A helical surface that mixes acidic and basic side chains with small hydrophobic patches poses a chemical problem: a binder must cover the nonpolar parts while accommodating the charges around them. Here that surface belongs to a valyl-tRNA synthetase tRNA-binding arm domain-containing protein from Oceanospirillaceae, and the binder is a nanobody. All structures and effects on binding described here are computed, and none is measured in the laboratory.

Target sequence: MEVDIRMPELKDKGQEIARIHEEVARLEDEIHRISNKLNNEGFISRVPAAMIEKEQKKRSAFLKKQEKLKEMLTTISG

Starting nanobody: QVQLVESGGGLVQPGRSLRLSCAASGYTISYKSMAWYRQAPGKQRELVASIYSGGSTFYADSVKGRFTISRDNGKNTVYLQMNSLKPEDTAVYYCNVHLPKYWGQGTQVTVSS

The predicted pose of the binder on its target:
Amino acid sequence: MEVDIRMPELKDKGQEIARIHEEVARLEDEIHRISNKLNNEGFISRVPAAMIEKEQKKRSAFLKKQEKLKEMLTTISG
Amino acid sequence: QVQLVESGGGLVQPGRSLRLSCAASGYTISYKSMAWYRQAPGKQRELVASIYSGGSTFYADSVKGRFTISRDNGKNTVYLQMNSLKPEDTAVYYCNVHLPKYWGQGTQVTVSS
Repeated sequence: MEVDIRMPELKDKGQEIARIHEEVARLEDEIHRISNKLNNEGFISRVPAAMIEKEQKKRSAFLKKQEKLKEMLTTISG
Repeated sequence: QVQLVESGGGLVQPGRSLRLSCAASGYTISYKSMAWYRQAPGKQRELVASIYSGGSTFYADSVKGRFTISRDNGKNTVYLQMNSLKPEDTAVYYCNVHLPKYWGQGTQVTVSS
């Protein structure tokens, strides 16, 4: 078996697609978790505003990353 | 306990259609990313199609325009409609939930004249 060249542009496209899919799915679960927490009145009423803002910023960052990964899937689709 | 059960496979002639089903139990799939993979003999398992919580989908180039992934939340089931089947679509087809990493046992699809 010959494995002399491992350049980024020669990587298995199928493996890259699967990896991106898995990361989109992982972020989806994280976003869902944060959204449930932010919709929980017990949590919102008990924690400092700074902590709520931290959760909101985390969710926003995950959403932006997820959007970029979905765009990558569209671009790679060939 | 979580179970994914694939069904709908079989032996068909080229150009025909099959519809695969993946029924989930012990797990609600309505907001989860679901995917179909396939593995032909001697080859690596490959992603065929995926559906995400917002309803967006992805298809591998080899099946784009021929296969459609869909979800019926009322039946807790995801489907793969496979049209214009070709011999190279011959494989065991698996459905998968990324988190947790559950796989069904697969359903065989054989396309042969």

Residues are numbered sequentially along each chain, without an antibody numbering scheme, and every substitution is in the nanobody. In the starting model, CDR1 lies near target Glu28 and His32, CDR2 extends across target Ile17, His21 and Leu73, and CDR3 meets the stretch from target Glu22 to Asp29.

Round 1 makes Ser50→Tyr in CDR2, which is predicted to bind more loosely than the starting design. The serine only grazes target His21, and the tyrosine variant cannot be placed reliably. There may be too little room for a ring here.

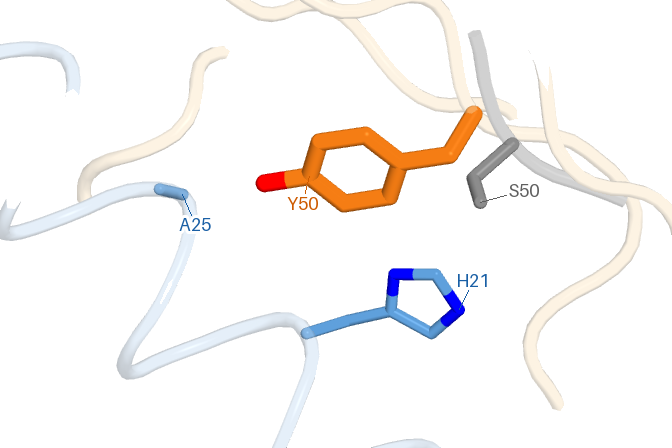
Ser50→Tyr is shown near target His21 and Ala25, with the old side chain gray, the new one orange and target residues blue. Only one of the repeated predictions is pictured each time, with dashes for its possible hydrogen bonds; the text goes by what most predictions agree on, which may be fewer bonds.

Round 2 combines Tyr52→Arg and Ser56→Phe in CDR2, giving what is expected to be a far worse binder. Tyr52 hydrogen-bonds to target His21 and rests against it and Val24, whereas Ser56 scarcely reaches target Lys70. No dependable complex emerges. Losing the tyrosine ring is a plausible cause, but this round cannot separate the two changes.

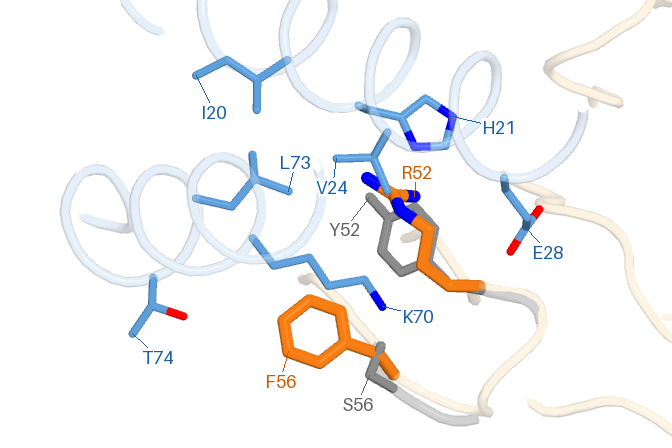
Tyr52→Arg and Ser56→Phe are laid onto the earlier design's pose, near target His21, Val24 and Lys70.

Round 3 pairs His98→Arg with Leu99→Thr in CDR3, a predicted regression from the starting design. His98 hydrogen-bonds to the backbone of target Glu22 and lies against Glu22, Ala25 and Arg26, while Leu99 covers target Arg26 and Asp29. The variant's placement is uncertain, and either change could be responsible.

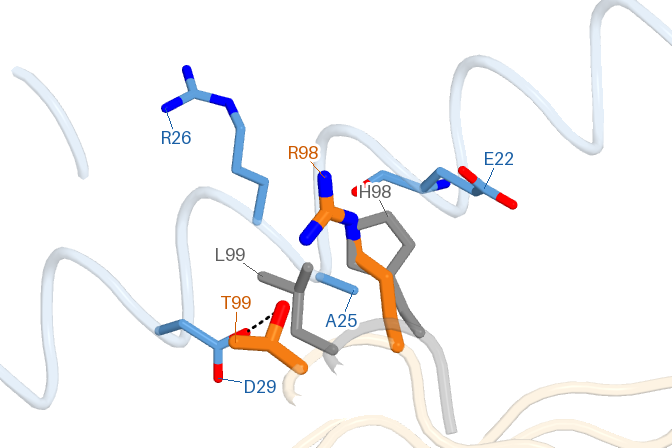
His98→Arg and Leu99→Thr are shown with target Glu22, Ala25, Arg26 and Asp29.

In round 4, Ser50→His is predicted to bind worse than the starting design. As with tyrosine, the serine's marginal contact with target His21 gives way to an unreliable model. The two results suggest that this position needs a small side chain.

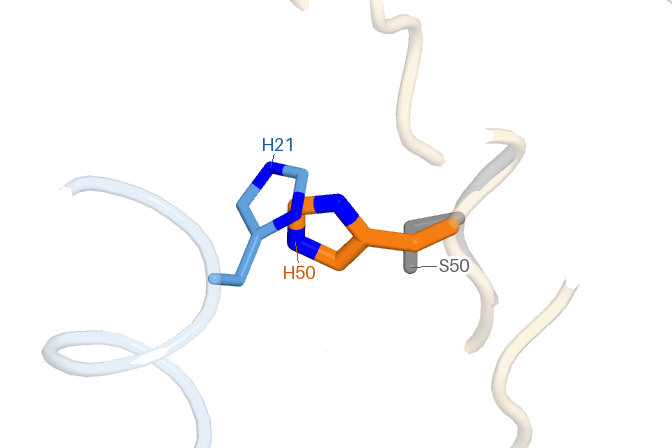
Ser50→His is laid onto the earlier design's pose beside target His21.

Introduced in round 5, His98→Asn roughly preserves predicted binding. Asparagine keeps the hydrogen bond to the target Glu22 backbone and the contacts with Glu22 and Ala25, though it loses Arg26. A compact polar group appears sufficient, but the starting design remains the best so far.

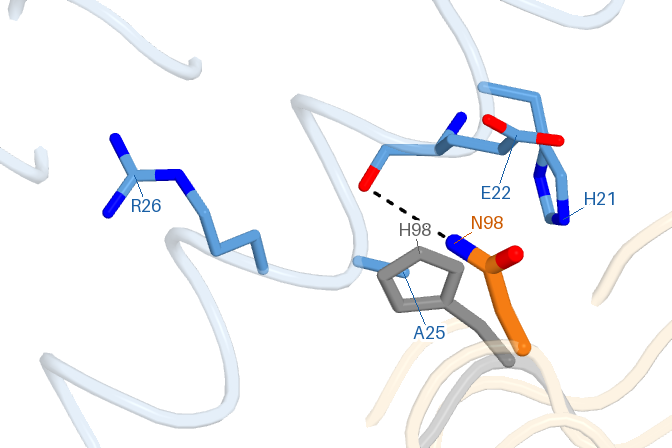
His98→Asn is shown with target His21, Glu22, Ala25 and Arg26.

Round 6 makes Leu99→Val, which is predicted to bind more tightly than the starting design and is carried forward. Valine touches target Arg26 and Asp29 just as leucine does, while binder His98 loses its hydrogen bond to target Glu22 and its contact with Arg26. The shorter branched side chain may fit more comfortably, but the contacts do not explain the gain.

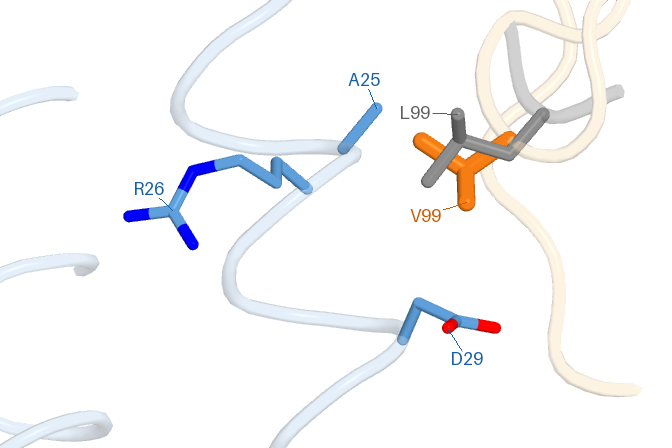
Leu99→Val is shown with target Ala25, Arg26 and Asp29.

Round 7 tests Ser56→Asn, expected to be a worse binder than the best design so far. In the Val99 background, serine and asparagine both hydrogen-bond to target Lys70. The variant, however, loses a salt bridge between framework Asp61 and target Lys13, so the cost may arise away from the substituted position.

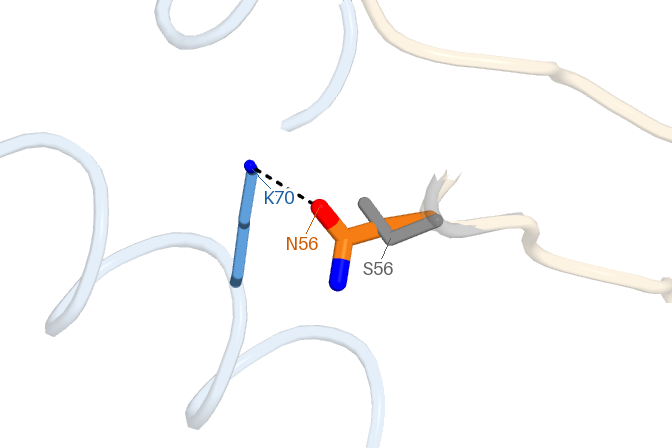
Ser56→Asn is shown beside target Lys70.

Round 8, Tyr59→Thr in CDR2, brings essentially no predicted change and is not kept. Both side chains merely brush target Ser77, consistent with a peripheral position whose ring contributes little.

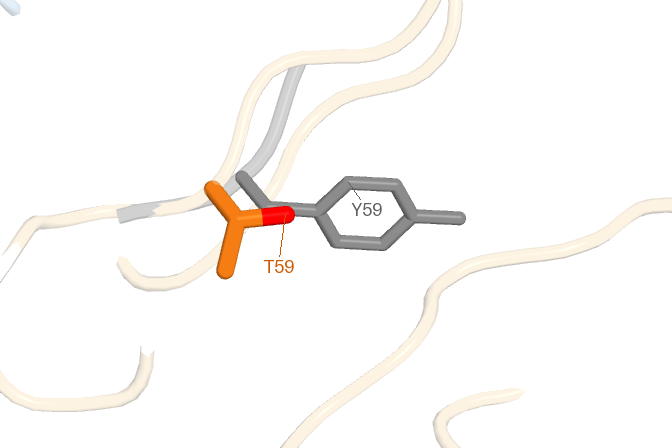
Tyr59→Thr is shown with no target residue close enough to be drawn.

In round 9, Ser53→Asp in CDR2 is predicted to bind better, and it enters the best design so far. Serine hydrogen-bonds to target Glu28, including through the backbone, whereas aspartate only skims target Glu28 and Lys70. Binder Tyr52 gains contact with target Leu73. Trading hydrogen bonds for an acid near another acid is not obviously favorable, so the benefit may come from a shift in how the loop sits.

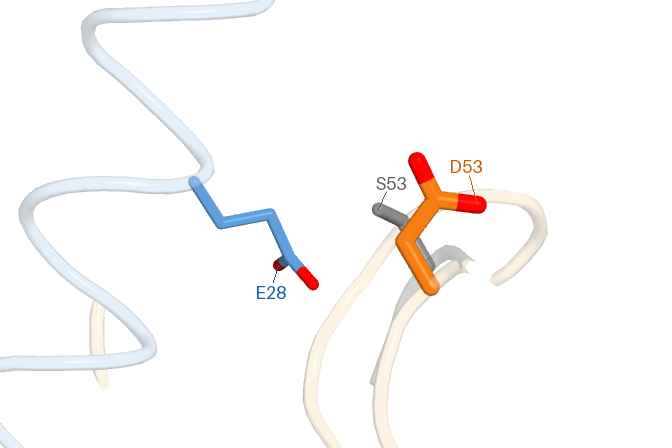
Ser53→Asp is shown beside target Glu28.

Introduced in round 10, Phe58→Leu in CDR2 greatly loosens predicted binding. The phenylalanine lies across target Ile17, Leu73 and Ser77, and with leucine the complex is no longer modelled reliably. Hydrophobicity alone seems insufficient, perhaps because a broad, flat ring is needed to span this patch.

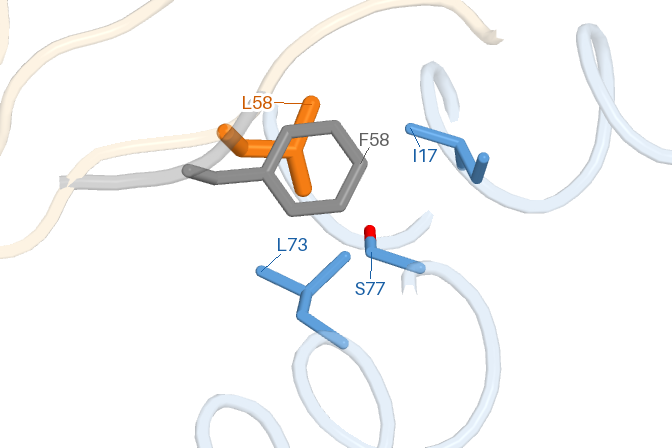
Phe58→Leu is shown with target Ile17, Leu73 and Ser77.

Round 11 combines Tyr52→Trp and Phe58→Trp, and the variant is predicted to bind more loosely than the best design so far. Trp52 retains the tyrosine's contacts with target His21, Val24, Lys70 and Leu73 but lacks its hydrogen bond to His21, which instead bonds to binder Ser50. Trp58 keeps target Ile17 and Leu73 and exchanges Ser77 for His21. Binder Ser33 and Ala35 lose packing contacts, and the Asp61 salt bridge disappears. The larger rings may displace their neighbors, although neither can be blamed individually.

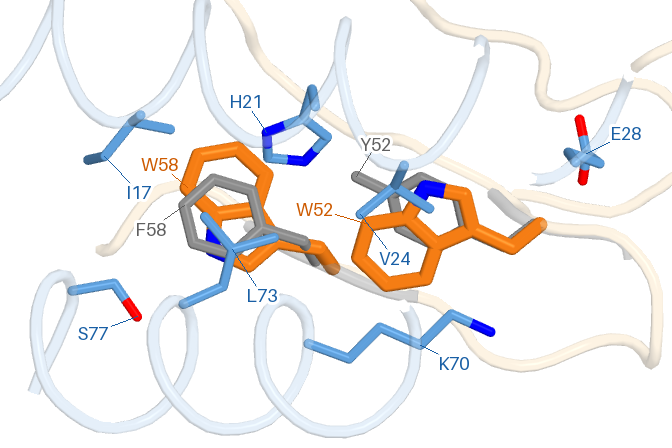
Tyr52→Trp and Phe58→Trp are shown with target Ile17, His21, Val24, Lys70, Leu73 and Ser77.

Round 12 makes Val99→Asn, modelled as a worse binder. Asparagine gains a hydrogen bond to target Asp29 but gives up the valine's contact with Arg26. Covering the aliphatic part of that arginine may be worth more than a polar bond that must compete with water.

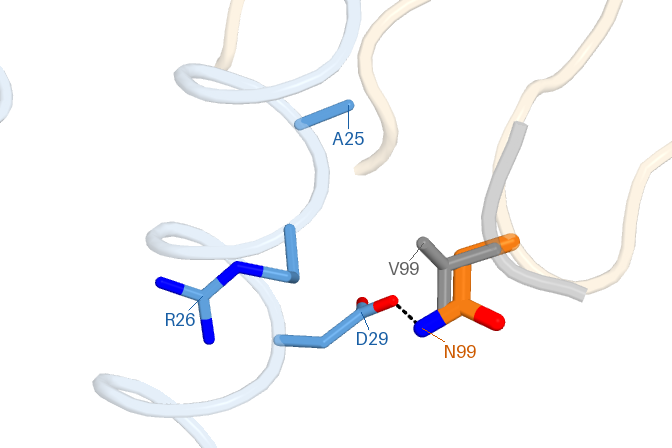
Val99→Asn is shown with target Ala25, Arg26 and Asp29.

Round 13 tests Ser56→Phe alone, a predicted improvement that is carried forward. Serine hardly meets target Lys70 in this background, whereas the ring settles against it, plausibly along the lysine's hydrocarbon chain. Binder Tyr31 also gains contact with target Glu28, and framework Leu47 with target Ile17. The result points to Tyr52→Arg as the likelier liability in round 2, although the backgrounds differ.

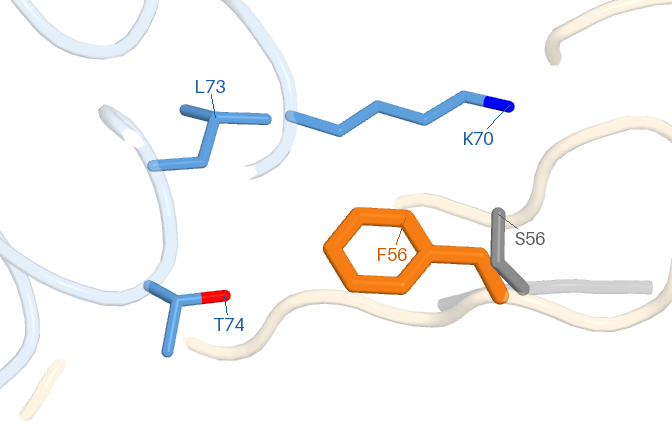
Ser56→Phe is shown with target Lys70, Leu73 and Thr74.

In round 14, Tyr31→Leu with Ser33→Arg in CDR1 is predicted to bind far worse. Tyr31 touches target Glu28 and hydrogen-bonds to His32, while Ser33 sits against target Ala25 and hydrogen-bonds to Glu28. The variant yields no trustworthy arrangement. Arginine may be too long for the serine's close approach to the helix, but its effect is not isolated.

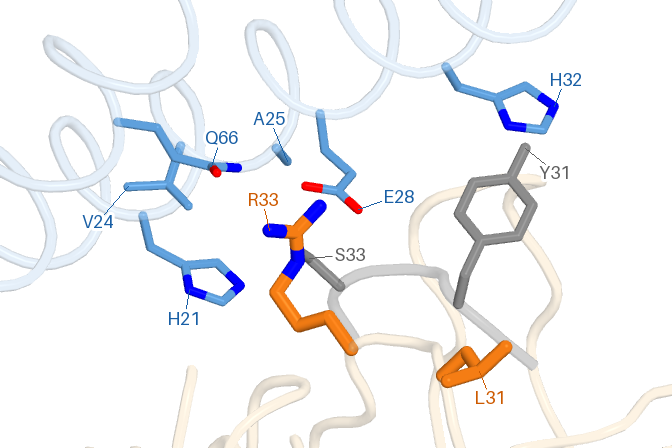
Tyr31→Leu and Ser33→Arg are shown with target His21, Val24, Ala25, Glu28 and His32.

Introduced in round 15, Phe56→Arg sharply weakens predicted binding. Arginine still contacts target Lys70 and adds a salt bridge to Glu67, but binder Asp61 and Lys64 both lose their hold on target Ser77. The new ion pair apparently does not compensate for removing the ring and placing a positive charge beside a lysine.

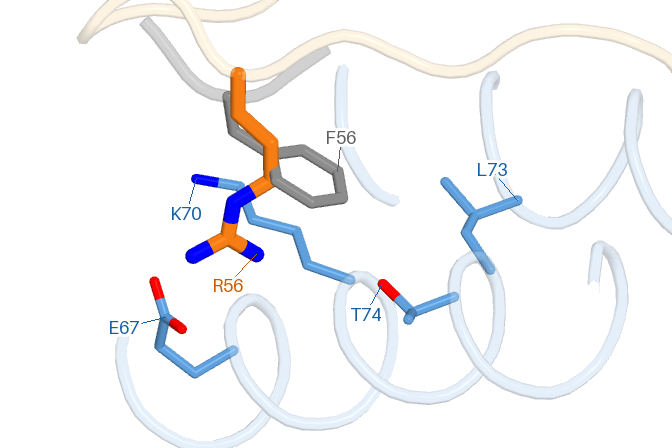
Phe56→Arg is shown with target Glu67, Lys70, Leu73 and Thr74.

Round 16 pairs Tyr31→Asn with Tyr59→Phe, a combination expected to bind more tightly than the best design so far, and both are kept. Asn31 still touches target His32 but loses the tyrosine's hydrogen bond to it and the contact with Glu28. Binder Asp53 now lies against target Glu28 and forms a backbone hydrogen bond to it and a hydrogen bond to His32, while binder Lys32 loses its salt bridge to target Asp29. Phe59, like tyrosine, only brushes target Ser77. The smaller residue at 31 may make room for Asp53, but neither substitution is tested alone.

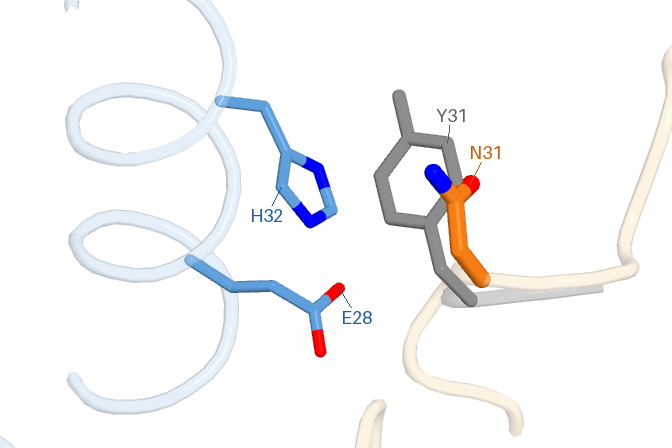
Tyr31→Asn is shown with target Glu28 and His32.

Round 17 makes Thr28→Asp in CDR1, predicted to be a neutral change, and it is not kept. Neither residue makes lasting contact with the target, so the added charge presumably stays in solvent.

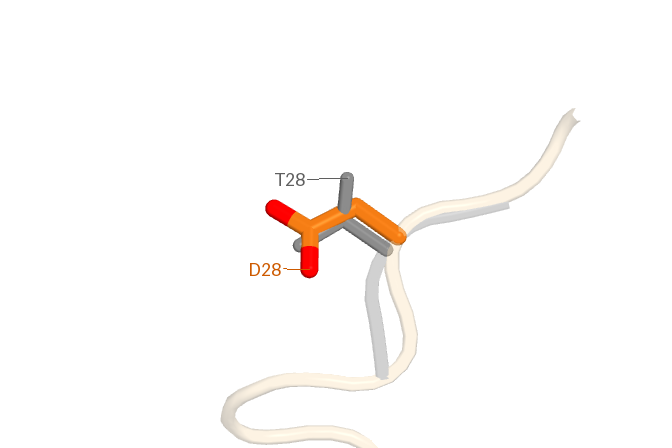
Thr28→Asp is shown with no target residue near enough to be drawn.

Round 18 tests His98→Arg alone, a large predicted regression. Histidine rests on target Glu22 and Ala25, whereas arginine keeps Ala25 but moves to His21, forming no salt bridge with Glu22. Binder Phe56 and Phe58 gain contacts, but Ser33 loses a hydrogen bond to target Glu28, and Asp53 comes unfavorably close to that same acid. Binder Leu47 and Lys64 also lose contacts. The long side chain appears to disturb the wider interface, in keeping with round 3.

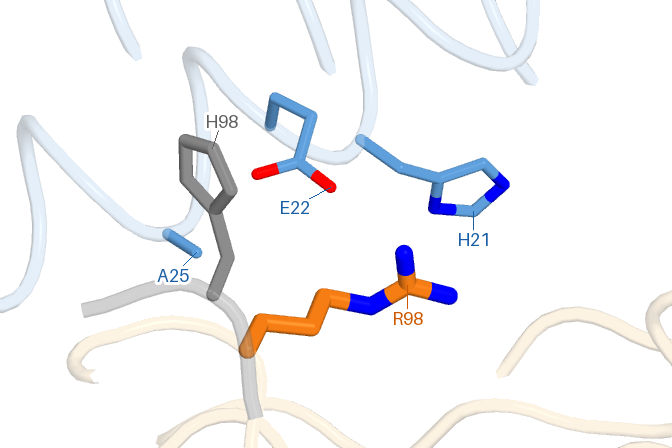
His98→Arg is shown with target His21, Glu22 and Ala25.

The best design overall is that of round 16, carrying Tyr31→Asn, Ser53→Asp, Ser56→Phe, Tyr59→Phe and Leu99→Val. It is predicted to bind far better than the starting nanobody, and its interface is modelled with confidence.

Final nanobody: QVQLVESGGGLVQPGRSLRLSCAASGYTISNKSMAWYRQAPGKQRELVASIYDGGFTFFADSVKGRFTISRDNGKNTVYLQMNSLKPEDTAVYYCNVHVPKYWGQGTQVTVSS

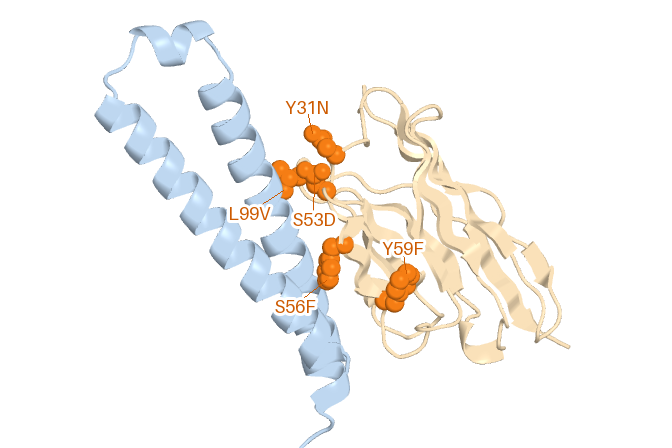
The whole final complex is shown with the target pale blue, the binder pale orange and the side chains that differ from the start as orange spheres.

Against this target, the predictions favor an aromatic CDR2: Tyr52 against target His21 and Val24, Phe56 along target Lys70, and Phe58 over target Ile17, Leu73 and Ser77. Framework Leu47, Asp61 and Lys64 extend this contact surface. Around target Glu28 and His32, the favored design uses short polar side chains, namely Asn31, Ser33 and Asp53, although only the aspartate is tested singly. In CDR3, position 98 accepts histidine or asparagine beside target Glu22 and Ala25, and position 99 favors a compact hydrophobe against target Arg26 and Asp29. Binder positions 28 and 59 appear tolerant.

The predictions disfavor rings at binder position 50, leucine at 58, paired tryptophans at 52 and 58, and asparagine at 56 or 99. Despite the target's many acidic residues, every variant that introduces an arginine is predicted to bind worse, singly at 56 and 98 and in combination at 33 and 52. Close steric fit appears to matter more here than an added salt bridge or hydrogen bond.